Mutating a nanobody against a Helicobacter DUF7768 domain-containing protein

The target is a DUF7768 domain-containing protein from Helicobacter, possibly a single domain of it: MEEPKLICYVASPVKNILELENYTPKAWQRVMDMAESGCREVKERGYIPLSPVLLFAKVYCEEKQREEALKDGLALLAKCHCFYEVKSAYKSEGVAKEREVAIDLGLALLN

The starting nanobody, numbered sequentially like the target: EVQLVESGGGLVQAGGSLRLSCVASGISSSGFNAAWYRQPPGNERDWVATIYGDTLKYADSVKGRFTVSRDNAKNTLYLQMNSLEPEDTATYYCWDFHSEIWGQGTLVTVSS

Predicted starting complex, target first:
Amino acid sequence: MEEPKLICYVASPVKNILELENYTPKAWQRVMDMAESGCREVKERGYIPLSPVLLFAKVYCEEKQREEALKDGLALLAKCHCFYEVKSAYKSEGVAKEREVAIDLGLALLN
Amino acid sequence: EVQLVESGGGLVQAGGSLRLSCVASGISSSGFNAAWYRQPPGNERDWVATIYGDTLKYADSVKGRFTVSRDNAKNTLYLQMNSLEPEDTATYYCWDFHSEIWGQGTLVTVSS
């Protein structure tokens, strides 16, 4: 039997993009594209990508379930082995917090 | 399977009003995050308005004239269009953020 691949948490910006671009469908597509691009990079490196953006964005209503989504996202991060941050020009406080938690948990930083 | 059906389009004189509806089916959650787009004849689709959670956003060309709202009990999105101008002539589409599915559109024609 082959050993299971390690799981890598893929962090990427969401709210900063949506706010700057007026919550348009095009802004939403950019959010999803960045998360997908990060997942493809992590997959090409031989890891199982786990993006809270791709996983949660269509299930959690941001306004009604924001705190629950943040808590569940951190719980998923704690189950991952590695952390990968998608490079972008957007300054994201959410990604910065995820990075700090990943460091505190001792995850391997892929970048 | 999510489906979106727009309605309420028609012919109206400049200065008039119309209210468009977008009814969603196959949605398992209460309420949905959505946007209105329009496609003028022979042109690309242009963004009109968005409702996302409690956030409302409008294109500059429609601010003050159009209002987006939602009835979660009916899974219905509305676009109230006032002070219509011939430039508002287009097929109007709704788009659901969660399913990323477009409706089939409803035609609005504004005569001068």

All structures and effects here come from comparing computed models of the interface, not from measurement.

What does K57L+F97W do to the starting design? Result: The candidate is predicted to bind worse. In the starting binder, K57 in CDR2 rests against target N22 and Y23, while F97 in CDR3 lies against target Y23, T24 and W28. Tryptophan may be too bulky there, but the candidate has no reliable placement on the target, so either mutation could be responsible.

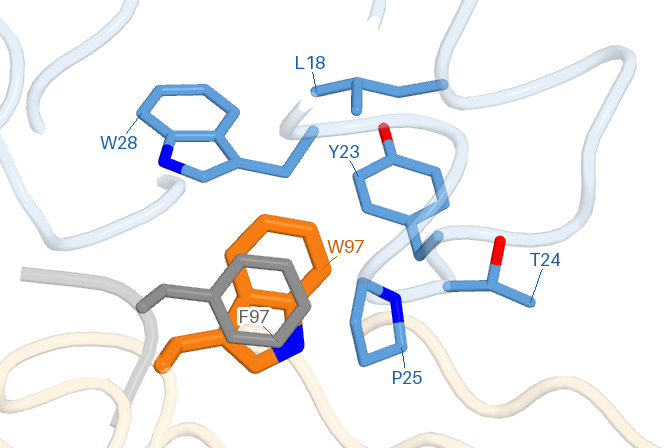
F97W near target Y23, T24, P25 and W28, with the old side chain gray, the new one orange and target residues blue. Here and below, any dashes link polar atoms that lie close in one sampled model; the text goes by what most predictions agree on, which may be fewer bonds.

How does D54S+F97Y compare with the start? Result: Predicted binding is worse. Serine removes the negative charge of binder D54, which sits close to the like-charged target E63, and tyrosine adds a hydroxyl to the ring facing target W28. The model is unsure where this candidate sits, so any benefit from easing the repulsion stays hidden.

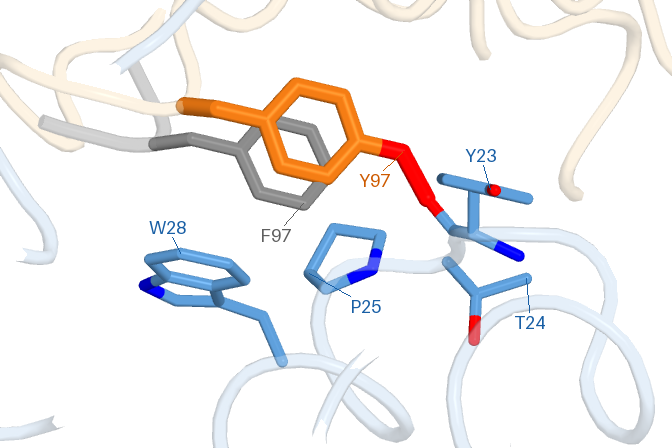
F97Y beside target Y23, T24, P25 and W28.

What follows from T50Y+G53R in CDR2? Result: This pair is also predicted to bind worse. Binder T50 touches target Y23 and hydrogen-bonds to its backbone, while binder G53 only grazes target E63. Both become much larger and could crowd the interface, though no dependable complex emerges to show it.

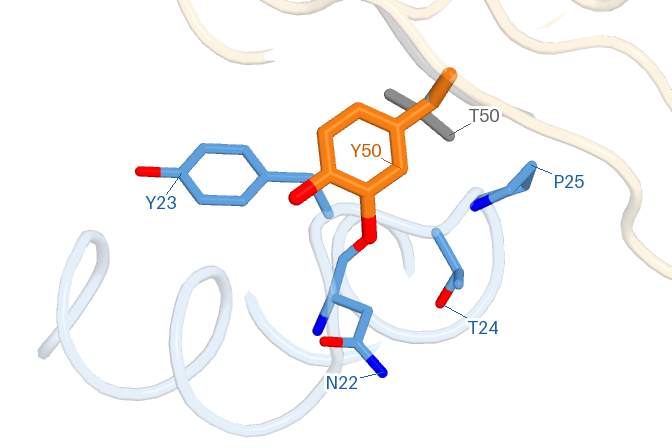
T50Y with target N22, Y23, T24 and P25.

What is the effect of Y52S+W95D? Result: The model predicts worse binding. Binder Y52 leans on target Y23, and W95 in CDR3 on target P25 and W28. Small polar replacements give up that aromatic surface, a plausible reason why no convincing binding mode is found.

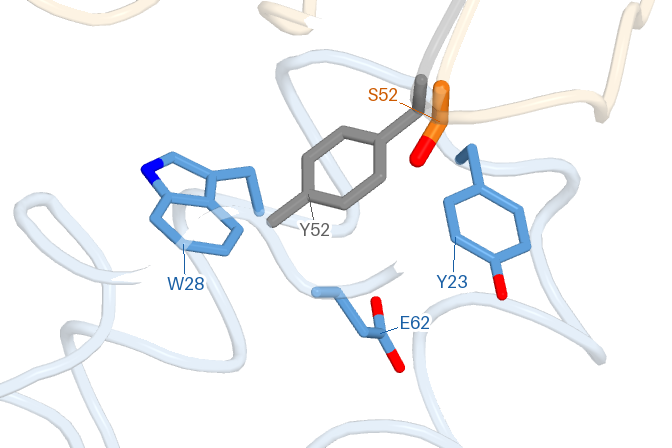
Y52S, laid onto the earlier design's pose, near target Y23, W28 and E62.

How does the binder respond to T50H+T55S? Result: It is predicted to bind worse. Both threonines, in CDR2, touch target Y23. Histidine replaces the hydroxyl suited to bonding with that residue's backbone, and serine loses a methyl group. Either could matter, but the new contacts are too uncertain to read.

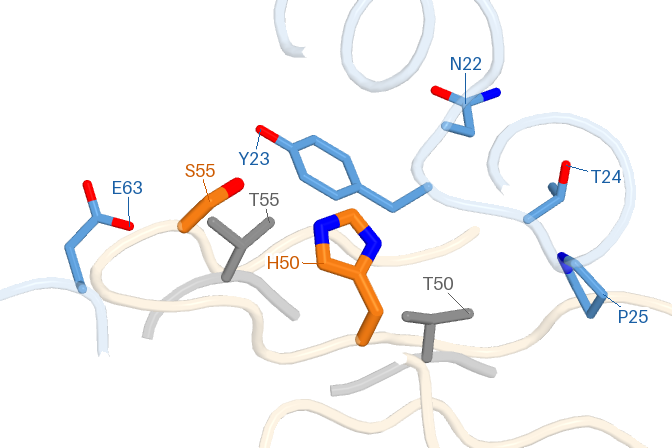
T50H and T55S near target N22, Y23 and E63.

What about T50I+Y52V+W95M+E100D? Result: Worse binding is predicted, and the start remains the running best. The binder loses the T50 hydroxyl and two aromatic side chains. It also shortens E100 in CDR3, which hydrogen-bonds to target W28 and forms a salt bridge with target K58. With the placement unresolved, these changes cannot be separated.

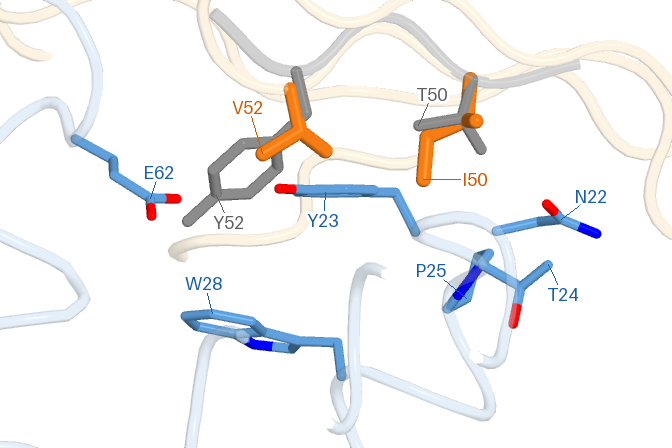
Y52V and T50I, laid onto the earlier design's pose, around target Y23, W28 and E62.

Where does T50V+Y52F+G53R+E100A leave the design? Result: It is predicted to bind worse than the start. Valine and phenylalanine roughly keep the shapes of binder T50 and Y52 but lack their hydroxyls, and alanine cannot pair with target K58. Lost polar contacts or the added arginine may explain why the model finds no firm fit.

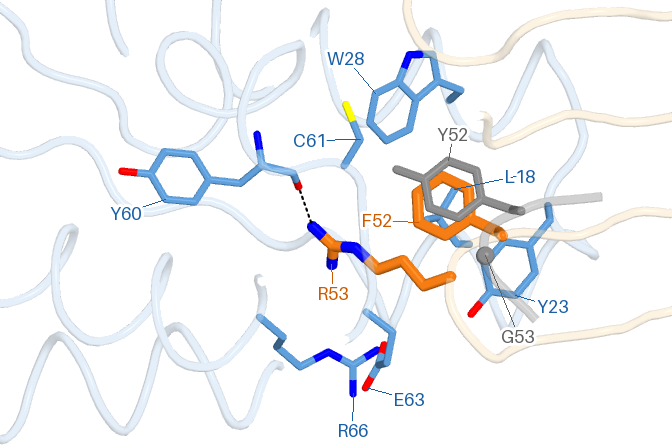
Y52F and G53R among target L18, Y23, W28 and E63.

What happens with G53E+K57R? Result: The prediction is again for worse binding. Glutamate brings another negative charge toward target E63, and arginine keeps the binder's positive charge beside target N22 and Y23 in a bulkier form. Repulsion is a possible cause, but there is no trustworthy geometry to check.

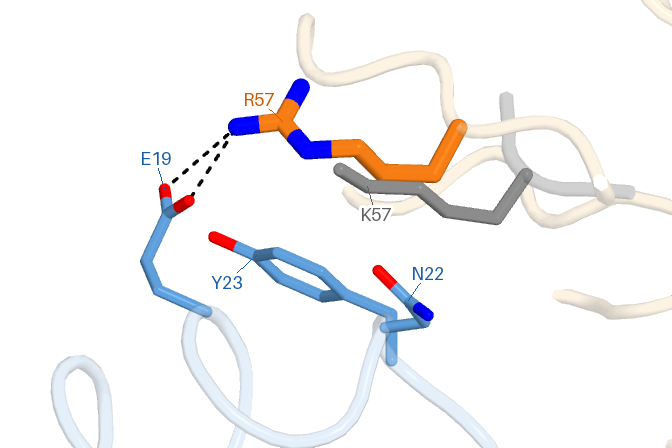
K57R next to target E19, N22 and Y23.

How does N33K+T55I+K57T+S99V fare? Result: This candidate is predicted to bind better and becomes the running best. In CDR1, N33 had no lasting target contact, whereas K33 reaches target C61 and hydrogen-bonds to its backbone. Binder I55 keeps the contact with target Y23, and the short, polar T57 adds a hydrogen bond to the backbone of target N22. V99 in CDR3, like the serine before it, has no regular partner on the target.

Binder W95 and E100 stop packing against target W28. The new backbone bonds may outweigh that loss, although no single mutation can be credited. All four carry forward.

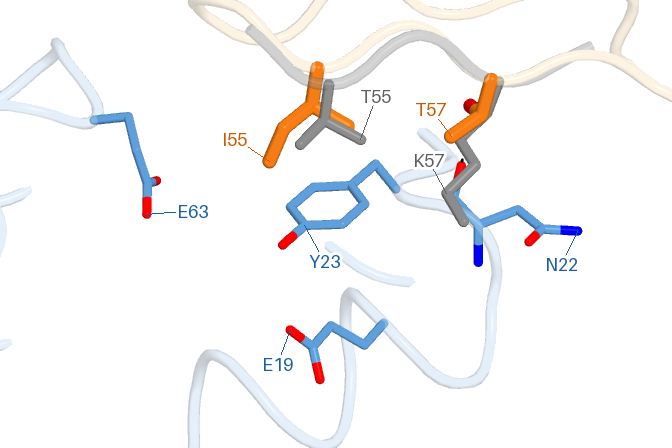
K57T and T55I beside target N22, Y23 and E63.

What does K33Y+Y52K+L56T+F97L do to the running best? Result: It is predicted to bind far worse, with no settled position on the target. The binder gives up the lysine that bonds to target C61 and the Y52 ring, which now lies against target L18, Y23 and W28. A charged lysine probably suits that hydrophobic patch poorly. Binder F97 touches target T24, P25 and W28, and L56 in CDR2 has no consistent contact, but the effects of replacing them cannot be singled out.

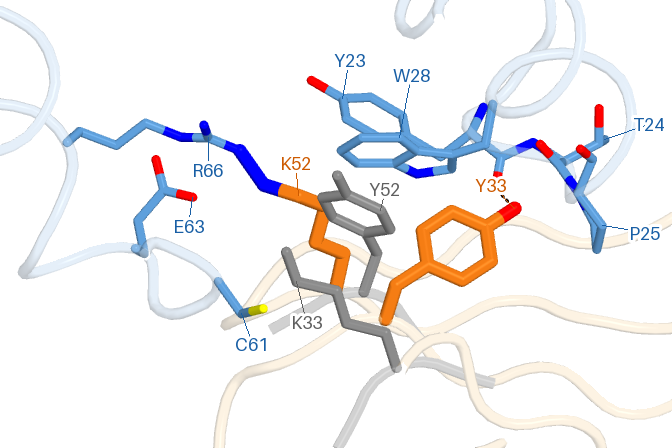
K33Y and Y52K near target Y23, W28, C61 and E63.

What comes of Y52T+E100D? Result: Predicted binding is far worse, and the complex is poorly defined. Binder E100 now only brushes target W28, so the likelier cause is Y52T, since threonine is too small to span target L18, Y23 and W28.

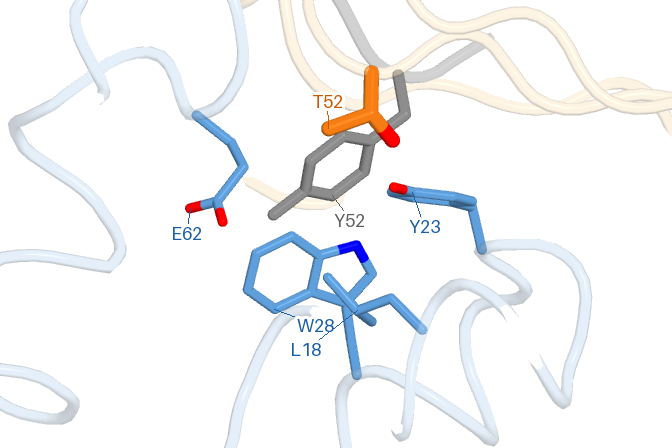
Y52T with target L18, Y23, W28 and E62.

How does Y52R+F97H perform? Result: The model expects far worse binding and cannot place the binder with confidence. The mutations put a charged group and a more polar ring where binder Y52 and F97 cover target Y23, P25 and W28. That surface seems to prefer less polar partners.

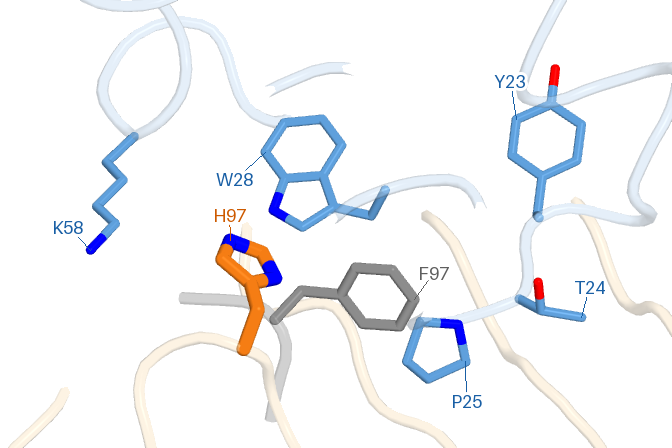
F97H, laid onto the earlier design's pose, near target P25, W28 and K58.

What changes with F32E+H98N? Result: The binder is predicted to bind better, and both mutations join the running best. In CDR1, F32 made no persistent contact, but E32 rests on target C61. In CDR3, N98 stays against target K58 without the backbone hydrogen bond seen for H98.

The neighboring binder K33 trades its bond to target C61 for hydrogen bonds to the backbone of target A57 and Y60, plus a salt bridge with target E62. Its amine suits both backbone carbonyls and an acidic side chain, so the gain may be partly indirect.

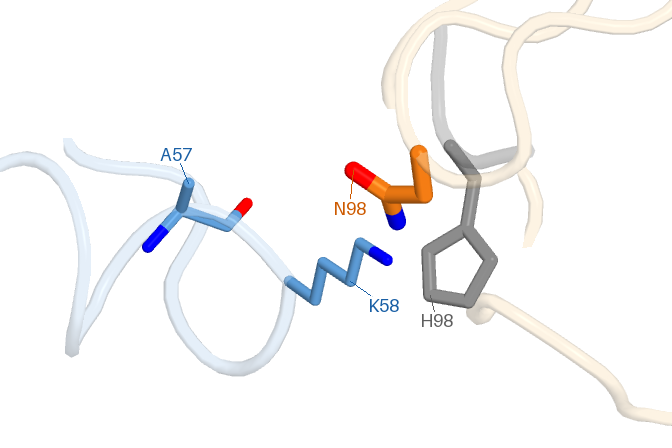
H98N beside target A57 and K58.

What is the outcome of K33I+Y52H+T57Q+W95Y? Result: Far worse binding is predicted. Isoleucine cannot make the polar contacts of binder K33, and histidine may not match Y52, which now also hydrogen-bonds to target E62. The binder's T57 bond to target N22 and W95 contact with target P25 are at risk too. No clear arrangement emerges to show which matters most.

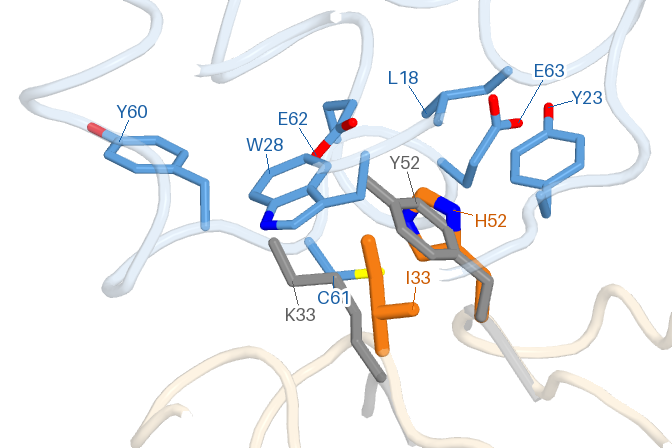
Y52H and K33I, laid onto the earlier design's pose, near target Y23, W28, Y60 and E62.

And what of K33W+G53D? Result: This candidate is predicted to bind far worse. Binder W33 abandons the lysine's contacts with target A57, Y60, C61 and E62, instead lying against target L18, Y23 and W28 and bonding to the Y23 backbone. Binder D53 forms a salt bridge with target K64, which the glycine hardly reached.

Meanwhile, binder Y52 loses target L18 and W28, and binder F97 exchanges target T24 for K58. The tryptophan appears to displace the tyrosine, suggesting that new contacts can cost more than they add.

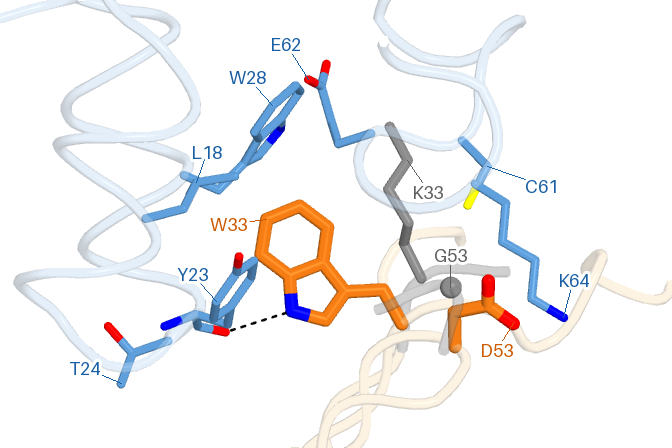
K33W and G53D among target L18, Y23, W28, E62 and K64.

What does D54S+F97L produce? Result: It is predicted to bind better and takes over as the running best. Binder D54 had come to form a salt bridge with target K64, whereas the neutral S54 hydrogen-bonds to target E63 through both side chain and backbone. Binder L97 lets go of target T24 but stays on P25 and W28, adding a backbone hydrogen bond to W28.

Binder K33 and N98 also gain contacts with target W28, perhaps because leucine leaves more room. Framework W47 shifts from target N22 to P25, and binder Y52 no longer packs on target E62. Both mutations appeared earlier in candidates predicted to bind worse, so their companions or the surrounding sequence probably matter.

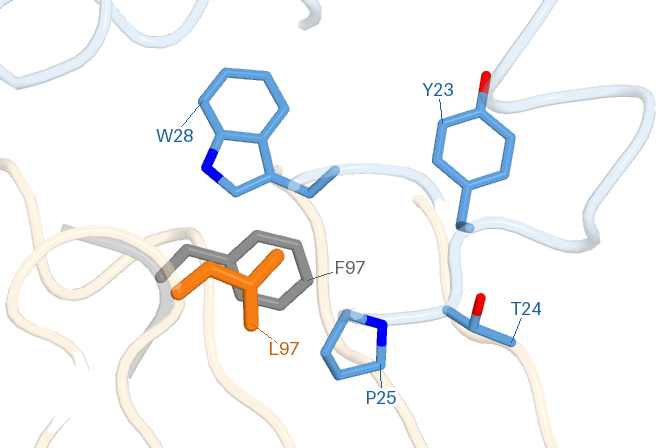
F97L against target Y23, T24, P25 and W28.

How does S29T+I55P turn out? Result: The predicted binding is far worse, so neither mutation is kept. Binder S29 in CDR1 hydrogen-bonds to the backbone of target K58, and binder I55 touches target Y23 and E63. Proline may distort CDR2, or threonine's methyl may hinder the bond, but the modelled placement is too uncertain to say.

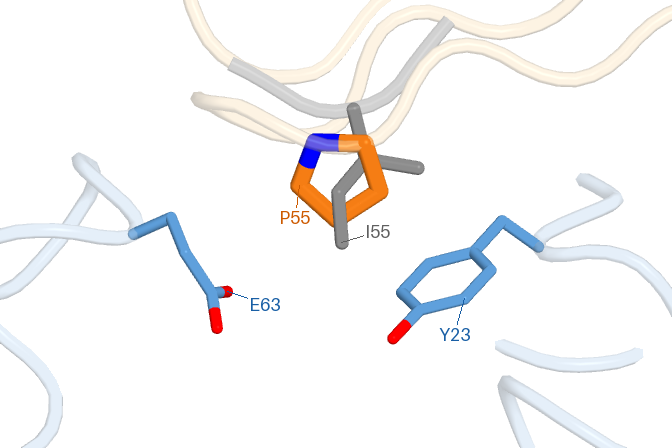
I55P near target Y23 and E63.

The overall best carries F32E+N33K+D54S+T55I+K57T+F97L+H98N+S99V and is predicted to bind far better than the start, with moderate confidence in its interface: EVQLVESGGGLVQAGGSLRLSCVASGISSSGEKAAWYRQPPGNERDWVATIYGSILTYADSVKGRFTVSRDNAKNTLYLQMNSLEPEDTATYYCWDLNVEIWGQGTLVTVSS

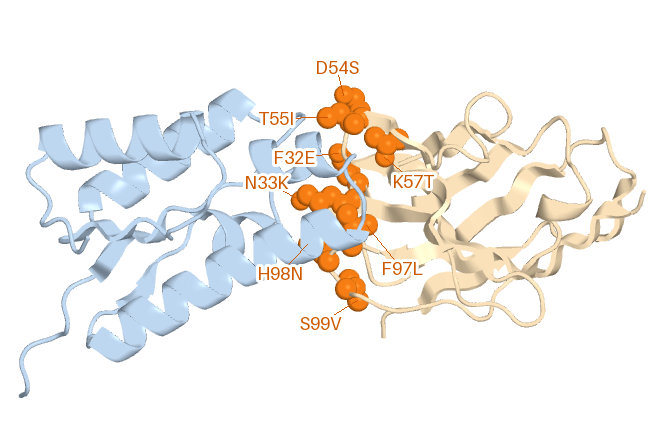
The final complex, with the target pale blue, the binder pale orange and side chains that differ from the start as orange spheres.

The predictions favor a binder that covers target Y23, P25 and W28 with aromatic and hydrophobic side chains. Binder Y52 and I55 meet Y23, framework Y37 and W47 join A35 and W95 at P25, and L97 spans P25 and W28. Around this patch they favor small polar residues: binder T50 and T57 for the backbone of target Y23 and N22, S29 for that of K58, S54 for E63, and N98 for W28 and A57. Binder K33 supplies a long positive side chain for target A57, Y60 and E62, while E32 pairs with target K64.

The predictions argue against replacing binder T50, Y52, W95 or the introduced K33, enlarging G53, placing proline at 55, or using tryptophan, tyrosine or histidine at 97. Every candidate with such a change is predicted to bind worse, though each carries other mutations, so these cautions apply most firmly to the combinations tried.